The starting design is a 120-residue nanobody directed at a tRNA-specific adenosine deaminase from Bacillota. It sits with CDR1 and CDR2 against a target helix, while CDR3 reaches across that helix into the neighbouring loops. All structures and binding effects described here are computed, and only experiments could confirm them.

Target sequence: MIQADKIRFMREAIKQAKIAFKKGEIPIGAVIVKDGKIIARGRNKREETSLATAHAEIIAINAACKKLKDWRLTGCEMFVTVEPCVMCAGAILNARMKKVYFGAEEIKDGALVNAFAVLKKGSLNWSCPHEGGLLASECAALMVDFFKARRKNSRENI

Starting nanobody: QVQLVETGGGLVQAGGSLRLSCAASGNILSLFIMGWFRQAPGKQRELVAAIYPRGSTEYADSVKGRFTISRDNTKGSVYLQMNSLKPEDTAVYYCAAEQLRRSGSYERYWGRGTQVTVSS

Folding the sequences together gives this model.
Amino acid sequence: MIQADKIRFMREAIKQAKIAFKKGEIPIGAVIVKDGKIIARGRNKREETSLATAHAEIIAINAACKKLKDWRLTGCEMFVTVEPCVMCAGAILNARMKKVYFGAEEIKDGALVNAFAVLKKGSLNWSCPHEGGLLASECAALMVDFFKARRKNSRENI
Amino acid sequence: QVQLVETGGGLVQAGGSLRLSCAASGNILSLFIMGWFRQAPGKQRELVAAIYPRGSTEYADSVKGRFTISRDNTKGSVYLQMNSLKPEDTAVYYCAAEQLRRSGSYERYWGRGTQVTVSS
Repeated sequence: MIQADKIRFMREAIKQAKIAFKKGEIPIGAVIVKDGKIIARGRNKREETSLATAHAEIIAINAACKKLKDWRLTGCEMFVTVEPCVMCAGAILNARMKKVYFGAEEIKDGALVNAFAVLKKGSLNWSCPHEGGLLASECAALMVDFFKARRKNSRENI
Repeated sequence: QVQLVETGGGLVQAGGSLRLSCAASGNILSLFIMGWFRQAPGKQRELVAAIYPRGSTEYADSVKGRFTISRDNTKGSVYLQMNSLKPEDTAVYYCAAEQLRRSGSYERYWGRGTQVTVSS
């Protein structure tokens, strides 16, 4: 996949993150691509759905599976704005995702950077190549802007 | 993984200037909110200045017009230029890097601190 396509697809994931932002969700978005076309989109929906598992990646995976009528997302590639957590990395492996591109690193869940090391280990019957840093500054800025907006809407306990 | 090392502290007379530097490991300056905090004896640690990934800045009211935060992304460094120093500015100054986790919690990493002492 050429760099221009990677950037285009990450910008589509960023659009999903911006929708999450407007809805008061942590602004994380994802898209799943097959044969150069976006087949599924997801965004963070935990507050909206009251579901602990409603991460952008899970929403996108489930939508892609429904679209393809297959639990295997063979040949599919994911673009997600923030480094997946351990739950989502497991879902990515289980779905047989061909490759994952992510934007901003998640440093505290970087004690879970081993989750991507788990994606590389031969102890599982499937592995998933991954590449980070794609539009990382733009992805990180959404997280920062969301935090700034929350600061403005916070009130001190008086 | 996130390591922050402050330099540039010292003893200075009131009205003087100091420049603090913070060397940050990795390429985090464009990904994190970078900041300076200070803690005077017997007081809580307080925000002094912050610089955001897009380059905007914030300052505590007590230092506005006297202190300037800046960064050099190619060197991985954050700076605090402190002018017109007052005895009230005496504190240990800490570099910080801050990120919103996808869980919604807020993570902050600290340097070891550098002492600034302003004599009258």

Residues are numbered sequentially along each chain, without an antibody numbering scheme. Binder I33, Y52 and P53 rest on target V144, and binder L100 and Y106 on target F147. Binder R102 forms a salt bridge with target E57. Each trial makes replacements in the template, the best design so far, and is compared with it.

Trial 1 combines I33→V in CDR1 with Q99→R in CDR3, for a predicted gain. The smaller valine trades target V144 for F147, and the arginine keeps the glutamine's hydrogen bond to the backbone of target E105. Binder G104 gains a backbone hydrogen bond to target R150, while binder L31 leaves target A140 and binder R102 loses its bond to target R46. The loops may settle better overall, though neither replacement can be credited alone. Both enter the template.

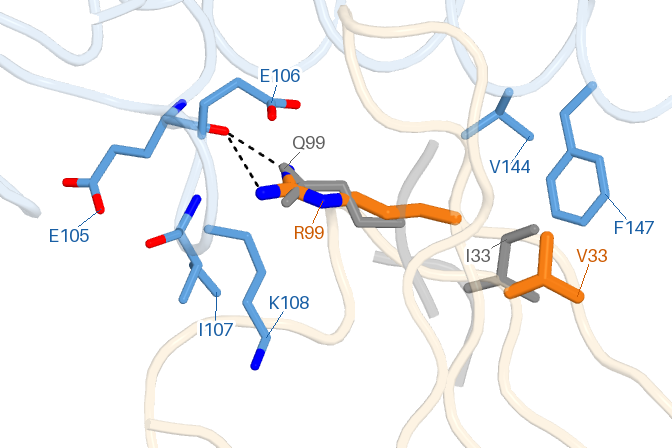
Q99→R and I33→V near target E105, V144 and F147, with old side chains in gray, new ones in orange and target residues in blue. Here and below, any dashes link polar atoms that lie close in one sampled model; the text goes by what most predictions agree on, which may be fewer bonds.

In trial 2, S30→A, S56→T, R101→N and G104→M bring a predicted loss, and the binder can no longer be placed reliably. Both serines only graze the target. Likelier causes lie in CDR3, where asparagine cannot reproduce the salt bridge to target D109 and methionine adds bulk beside target R150.

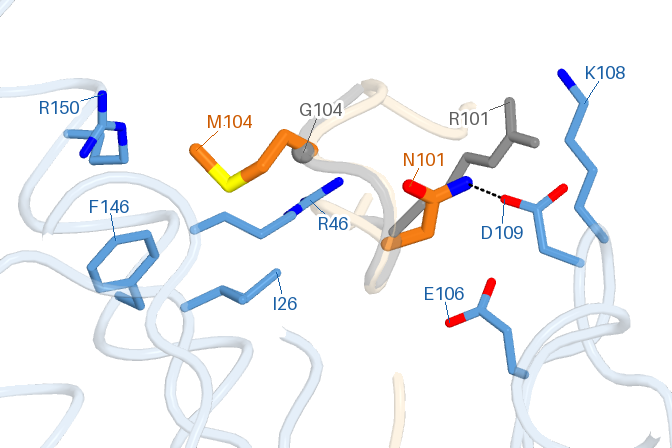
R101→N and G104→M with target D109 and R150.

Trial 3 makes Y52→E in CDR2, with essentially no predicted change. The tyrosine lies against target V144 and K148 and hydrogen-bonds to R151. Glutamate keeps the V144 contact and pairs with K148, but approaches the similarly charged target D145, and binder G104 loses its bond to target R150. These effects plausibly cancel, and the template stays.

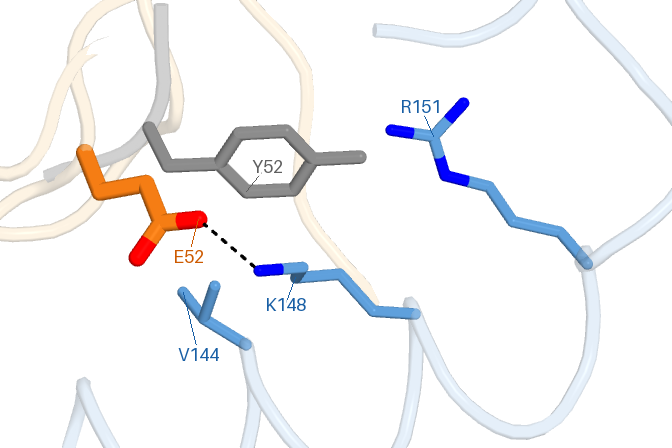
Y52→E with target V144, K148 and R151.

Trial 4 pairs Y52→L with R102→E and gives a large predicted loss, with no dependable pose. Binder R102 lies against target I28, V82 and E106, hydrogen-bonds to H55 and the E83 backbone, and pairs with E57. Reversing its charge in this acidic pocket is the probable cause, although leucine also gives up the tyrosine's bond to target R151.

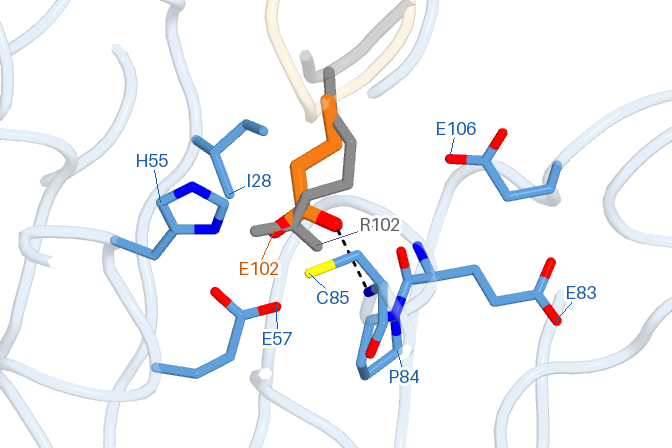
R102→E among target I28, H55, E57 and E83.

Y52→S, R102→E, S103→G and E107→Q, in trial 5, also produce a large predicted loss and an uncertain placement. Glutamine would relieve the repulsion between binder E107 and target E106, but any benefit is outweighed. Besides the charge reversal, serine removes the aromatic packing at position 52, and glycine may loosen the backbone that binds target R46.

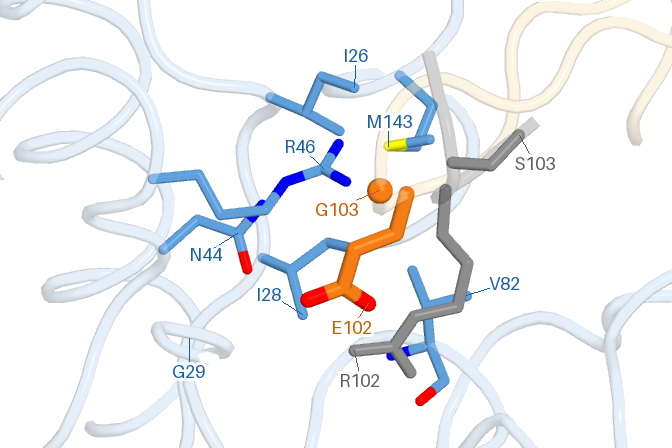
R102→E and S103→G laid onto the template's pose, near target I28, R46 and V82.

Trial 6 introduces E98→Q and E107→W in CDR3. The predicted loss is large, and no arrangement is convincing. Binder E98 lies on target F147, and binder E107 against target K108. Tryptophan may be too bulky there, or removing both negative charges may matter, but the effects cannot be separated.

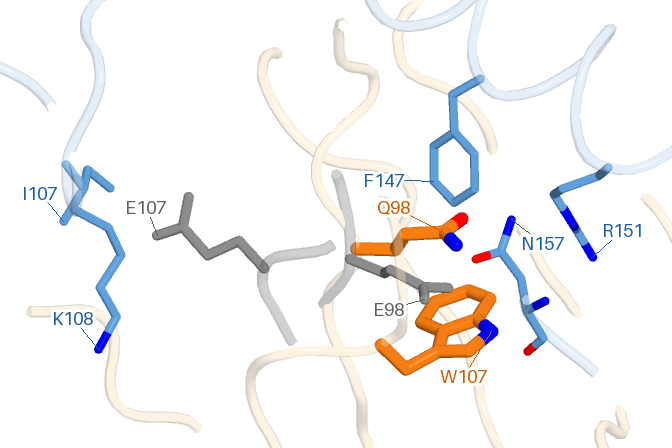
E107→W and E98→Q laid onto the template's pose, near target K108 and F147.

With S103→V and Y106→F, trial 7 yields a predicted loss and an unresolved pose. Phenylalanine keeps the ring that meets target F147 but lacks the hydroxyl of a tyrosine that hydrogen-bonds to target R150 and E156. Branched valine could also disturb the backbone bond to target R46.

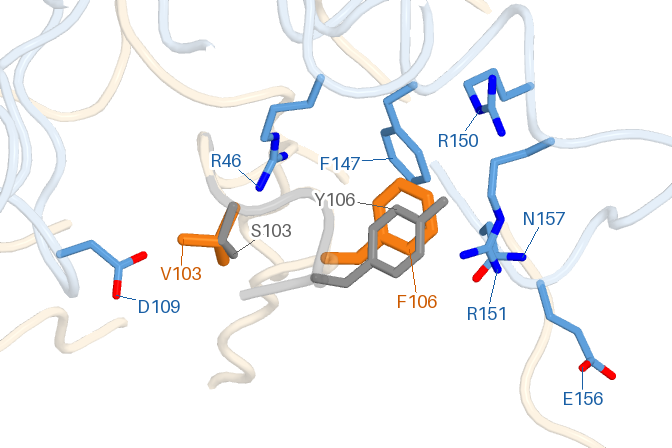
Y106→F and S103→V with target R46, F147, R150 and E156.

Trial 8 tries R54→G, L100→F, S103→N and G104→P, at a large predicted loss that leaves the binder without a settled position. Glycine removes the salt bridge to target D145, and phenylalanine enlarges a side chain already fitted against target F146 and F147. Proline may also distort the backbone at target R150.

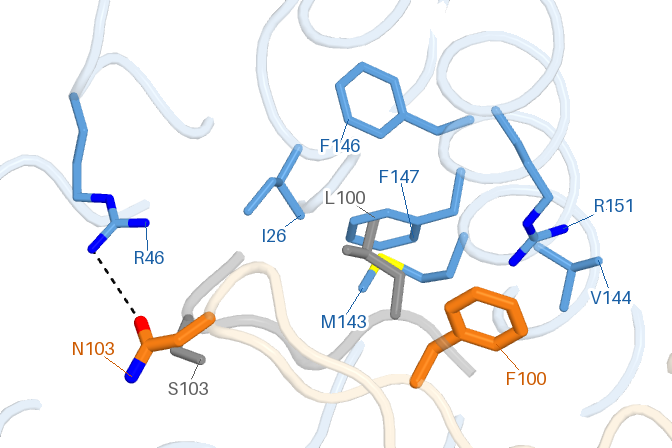
L100→F and S103→N with target R46, F146 and F147.

The single replacement R108→L in CDR3 gives a predicted loss in trial 9. The arginine only brushes target E156, and leucine makes no consistent contact, while binder R101 gains packing on target K108. The contacts do not explain the loss.

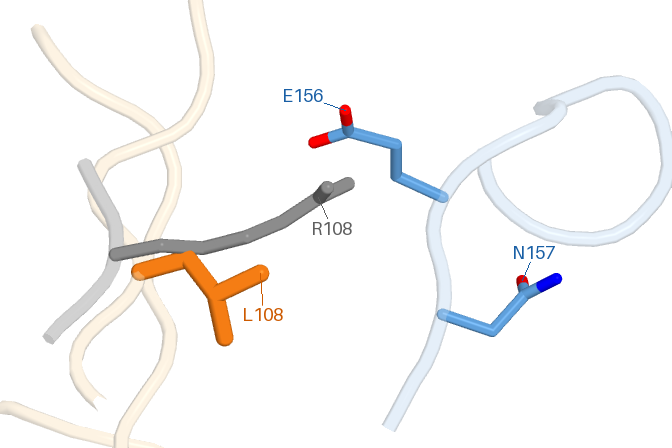
R108→L near target E156 and N157.

Trial 10 changes R101→Y alone, and a predicted loss follows, with the pose now in doubt. Tyrosine cannot form the arginine's salt bridge with target D109. Together with trial 2, this suggests that a positive charge here helps hold CDR3 in place.

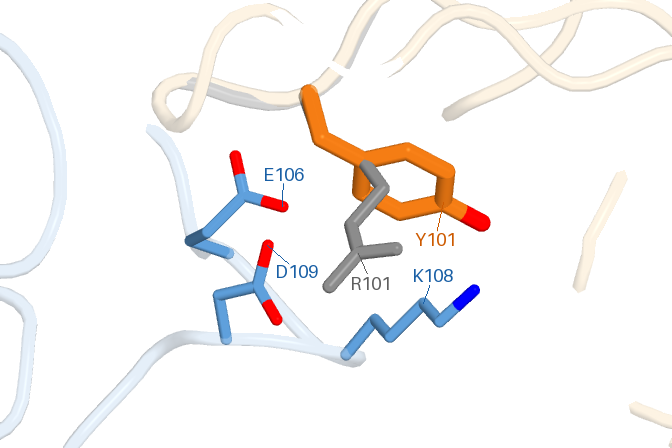
R101→Y with target E106, K108 and D109.

In trial 11, R99→Y and Y106→W leave the prediction about level, and the template is retained. The binder shifts: its new tyrosine spreads over target E106, I107 and K108, while the tryptophan gives up target F147, R150 and E156 to lie on R151. Binder V33 and E98 also leave target F147, so the new contacts appear merely to offset the old.

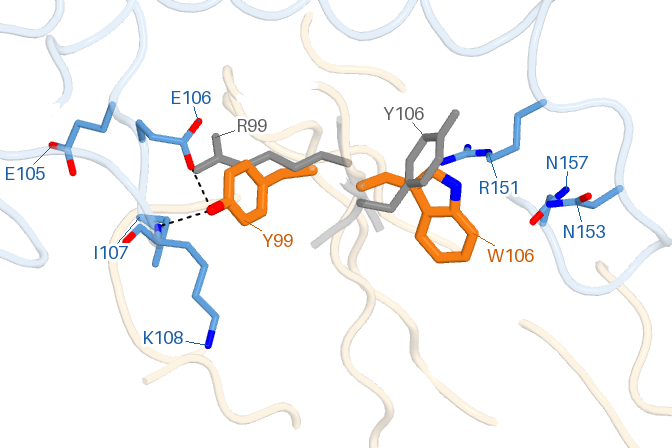
R99→Y and Y106→W with target E106, I107, K108 and R151.

Trial 12 makes only E98→T and shows a predicted gain. Both side chains lie on target F147, so the contacts alone do not account for it. A compact, uncharged residue may suit this aromatic surface better than a carboxylate does. T98 joins the template.

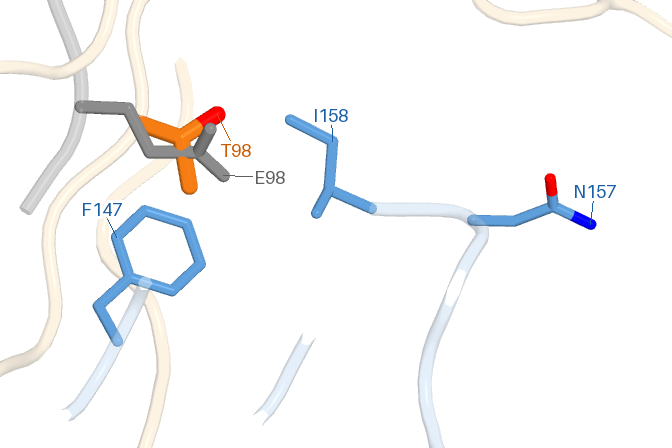
E98→T with target F147, N157 and I158.

Trial 13 brings together L31→Y, Y52→E, E58→Q and Y106→K, and the predicted gain is large. Tyrosine 31 lies on target A140, where leucine scarcely reached the target. Binder E52 forms a salt bridge with target R151 as position 58 relinquishes its own. Binder K106 keeps the F147 contact and engages the target's C-terminal tail, pairing with E156, hydrogen-bonding to the N157 backbone and lying against I158, which binder A50 now meets too. Securing the tail is a plausible explanation, but no replacement is isolated here, and Y52→E was neutral on an earlier template. All four are carried forward.

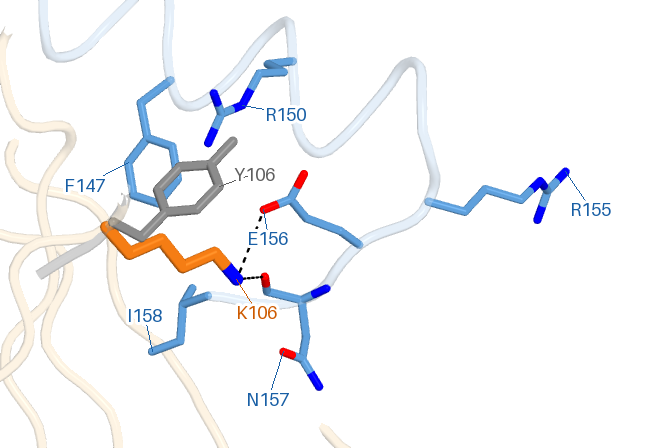
Y106→K with target F147, E156, N157 and I158.

R102→N and S103→W make up trial 14, a large predicted loss without a credible pose. Asparagine is short and neutral, and probably cannot span the pocket to target E57. Tryptophan may additionally crowd the loop at target R46.

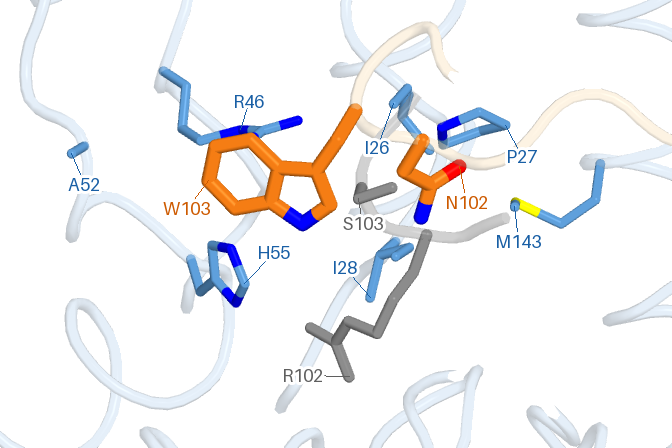
R102→N and S103→W laid onto the template's pose, near target I28, R46 and H55.

Trial 15 applies S56→R, T98→S, R99→E and G104→A. Again the predicted loss is large and the placement unreliable. Arginine puts a positive charge where serine hydrogen-bonded to target K148, and glutamate puts a negative one near target E105 and E106. Position 98 loses a methyl group beside target F147 and I158, and position 104 loses glycine's flexibility. Any of these could contribute.

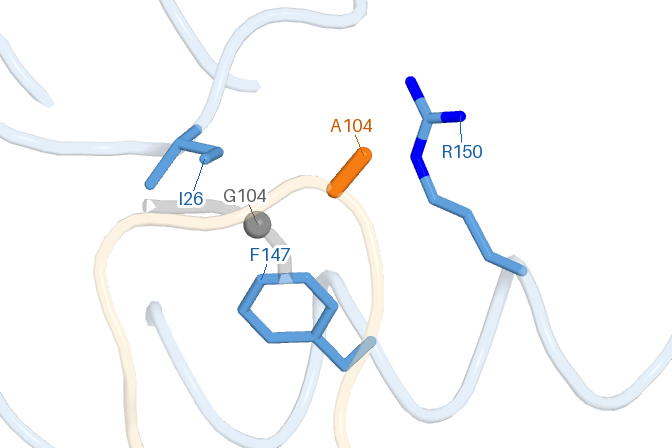
G104→A with target I26, F147 and R150.

For trial 16, R54→L, L100→T, R102→T and G104→D give a large predicted loss, and no pose stands out. The salt bridges to target D145 and E57 are forfeited, threonine offers less nonpolar surface to target F146 and F147, and glycine 104 again acquires a side chain. The loss of binder R102 is the leading suspect, given its extensive contacts.

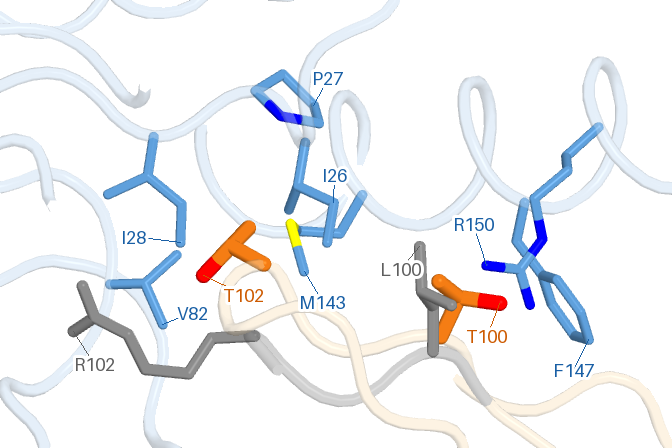
R102→T and L100→T laid onto the template's pose, near target I28, V82 and F147.

Trial 17 places R54→D and S56→D in CDR2, resulting in a predicted gain. Position 54 exchanges its salt bridge with target D145 for one with K148, and position 56 turns a hydrogen bond to that lysine into a salt bridge. With binder E52, the aspartates form an acidic patch that seems to complement this basic end of the helix. Both are kept.

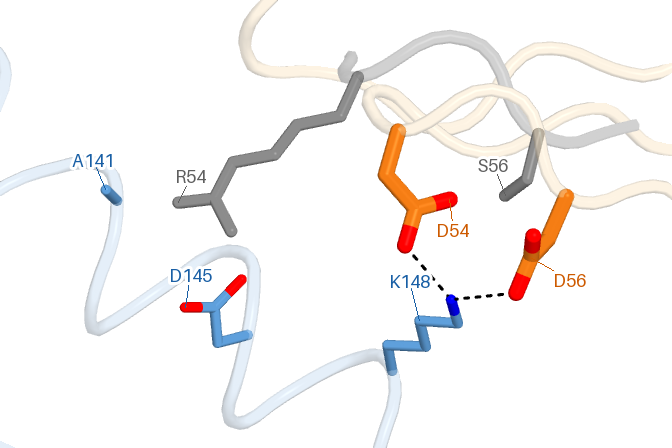
R54→D and S56→D with target A141, D145 and K148.

The design from trial 17 is the best overall, with a confidently modelled interface and a large predicted gain over the start. It carries L31→Y, I33→V, Y52→E, R54→D, S56→D, E58→Q, E98→T, Q99→R and Y106→K.

Final nanobody: QVQLVETGGGLVQAGGSLRLSCAASGNILSYFVMGWFRQAPGKQRELVAAIEPDGDTQYADSVKGRFTISRDNTKGSVYLQMNSLKPEDTAVYYCAATRLRRSGSKERYWGRGTQVTVSS

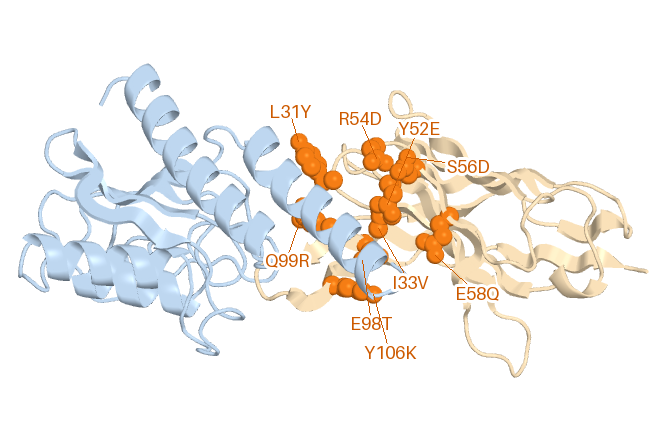
The whole final complex, with the target in pale blue, the binder in pale orange and side chains that differ from the start as orange spheres.

Against this target, the predictions favor a positively charged CDR3 and an acidic CDR2. Binder R101 should pair with target D109, and binder R102 should fill the pocket at target E57. Every variant lacking either arginine shows a predicted loss, although only R101 is tested alone. Binder R108 is also preferred to leucine, for unclear reasons. Between the charged regions, binder V33, T98 and L100 cover target F147 with modest, uncharged side chains. The best design adds tyrosine at 31 against target A140, lysine at 106 for the target's tail, and carboxylates at 52, 54 and 56 facing target K148 and R151, with the evidence for each coming from combined replacements.

The predictions argue against acidic or short residues at binder position 102, and caution against a positive charge at 56. Binder S103 and G104, which hold target R46 and R150 through their backbones, are best left alone, since every variant altering them brings a predicted loss, though always alongside other replacements.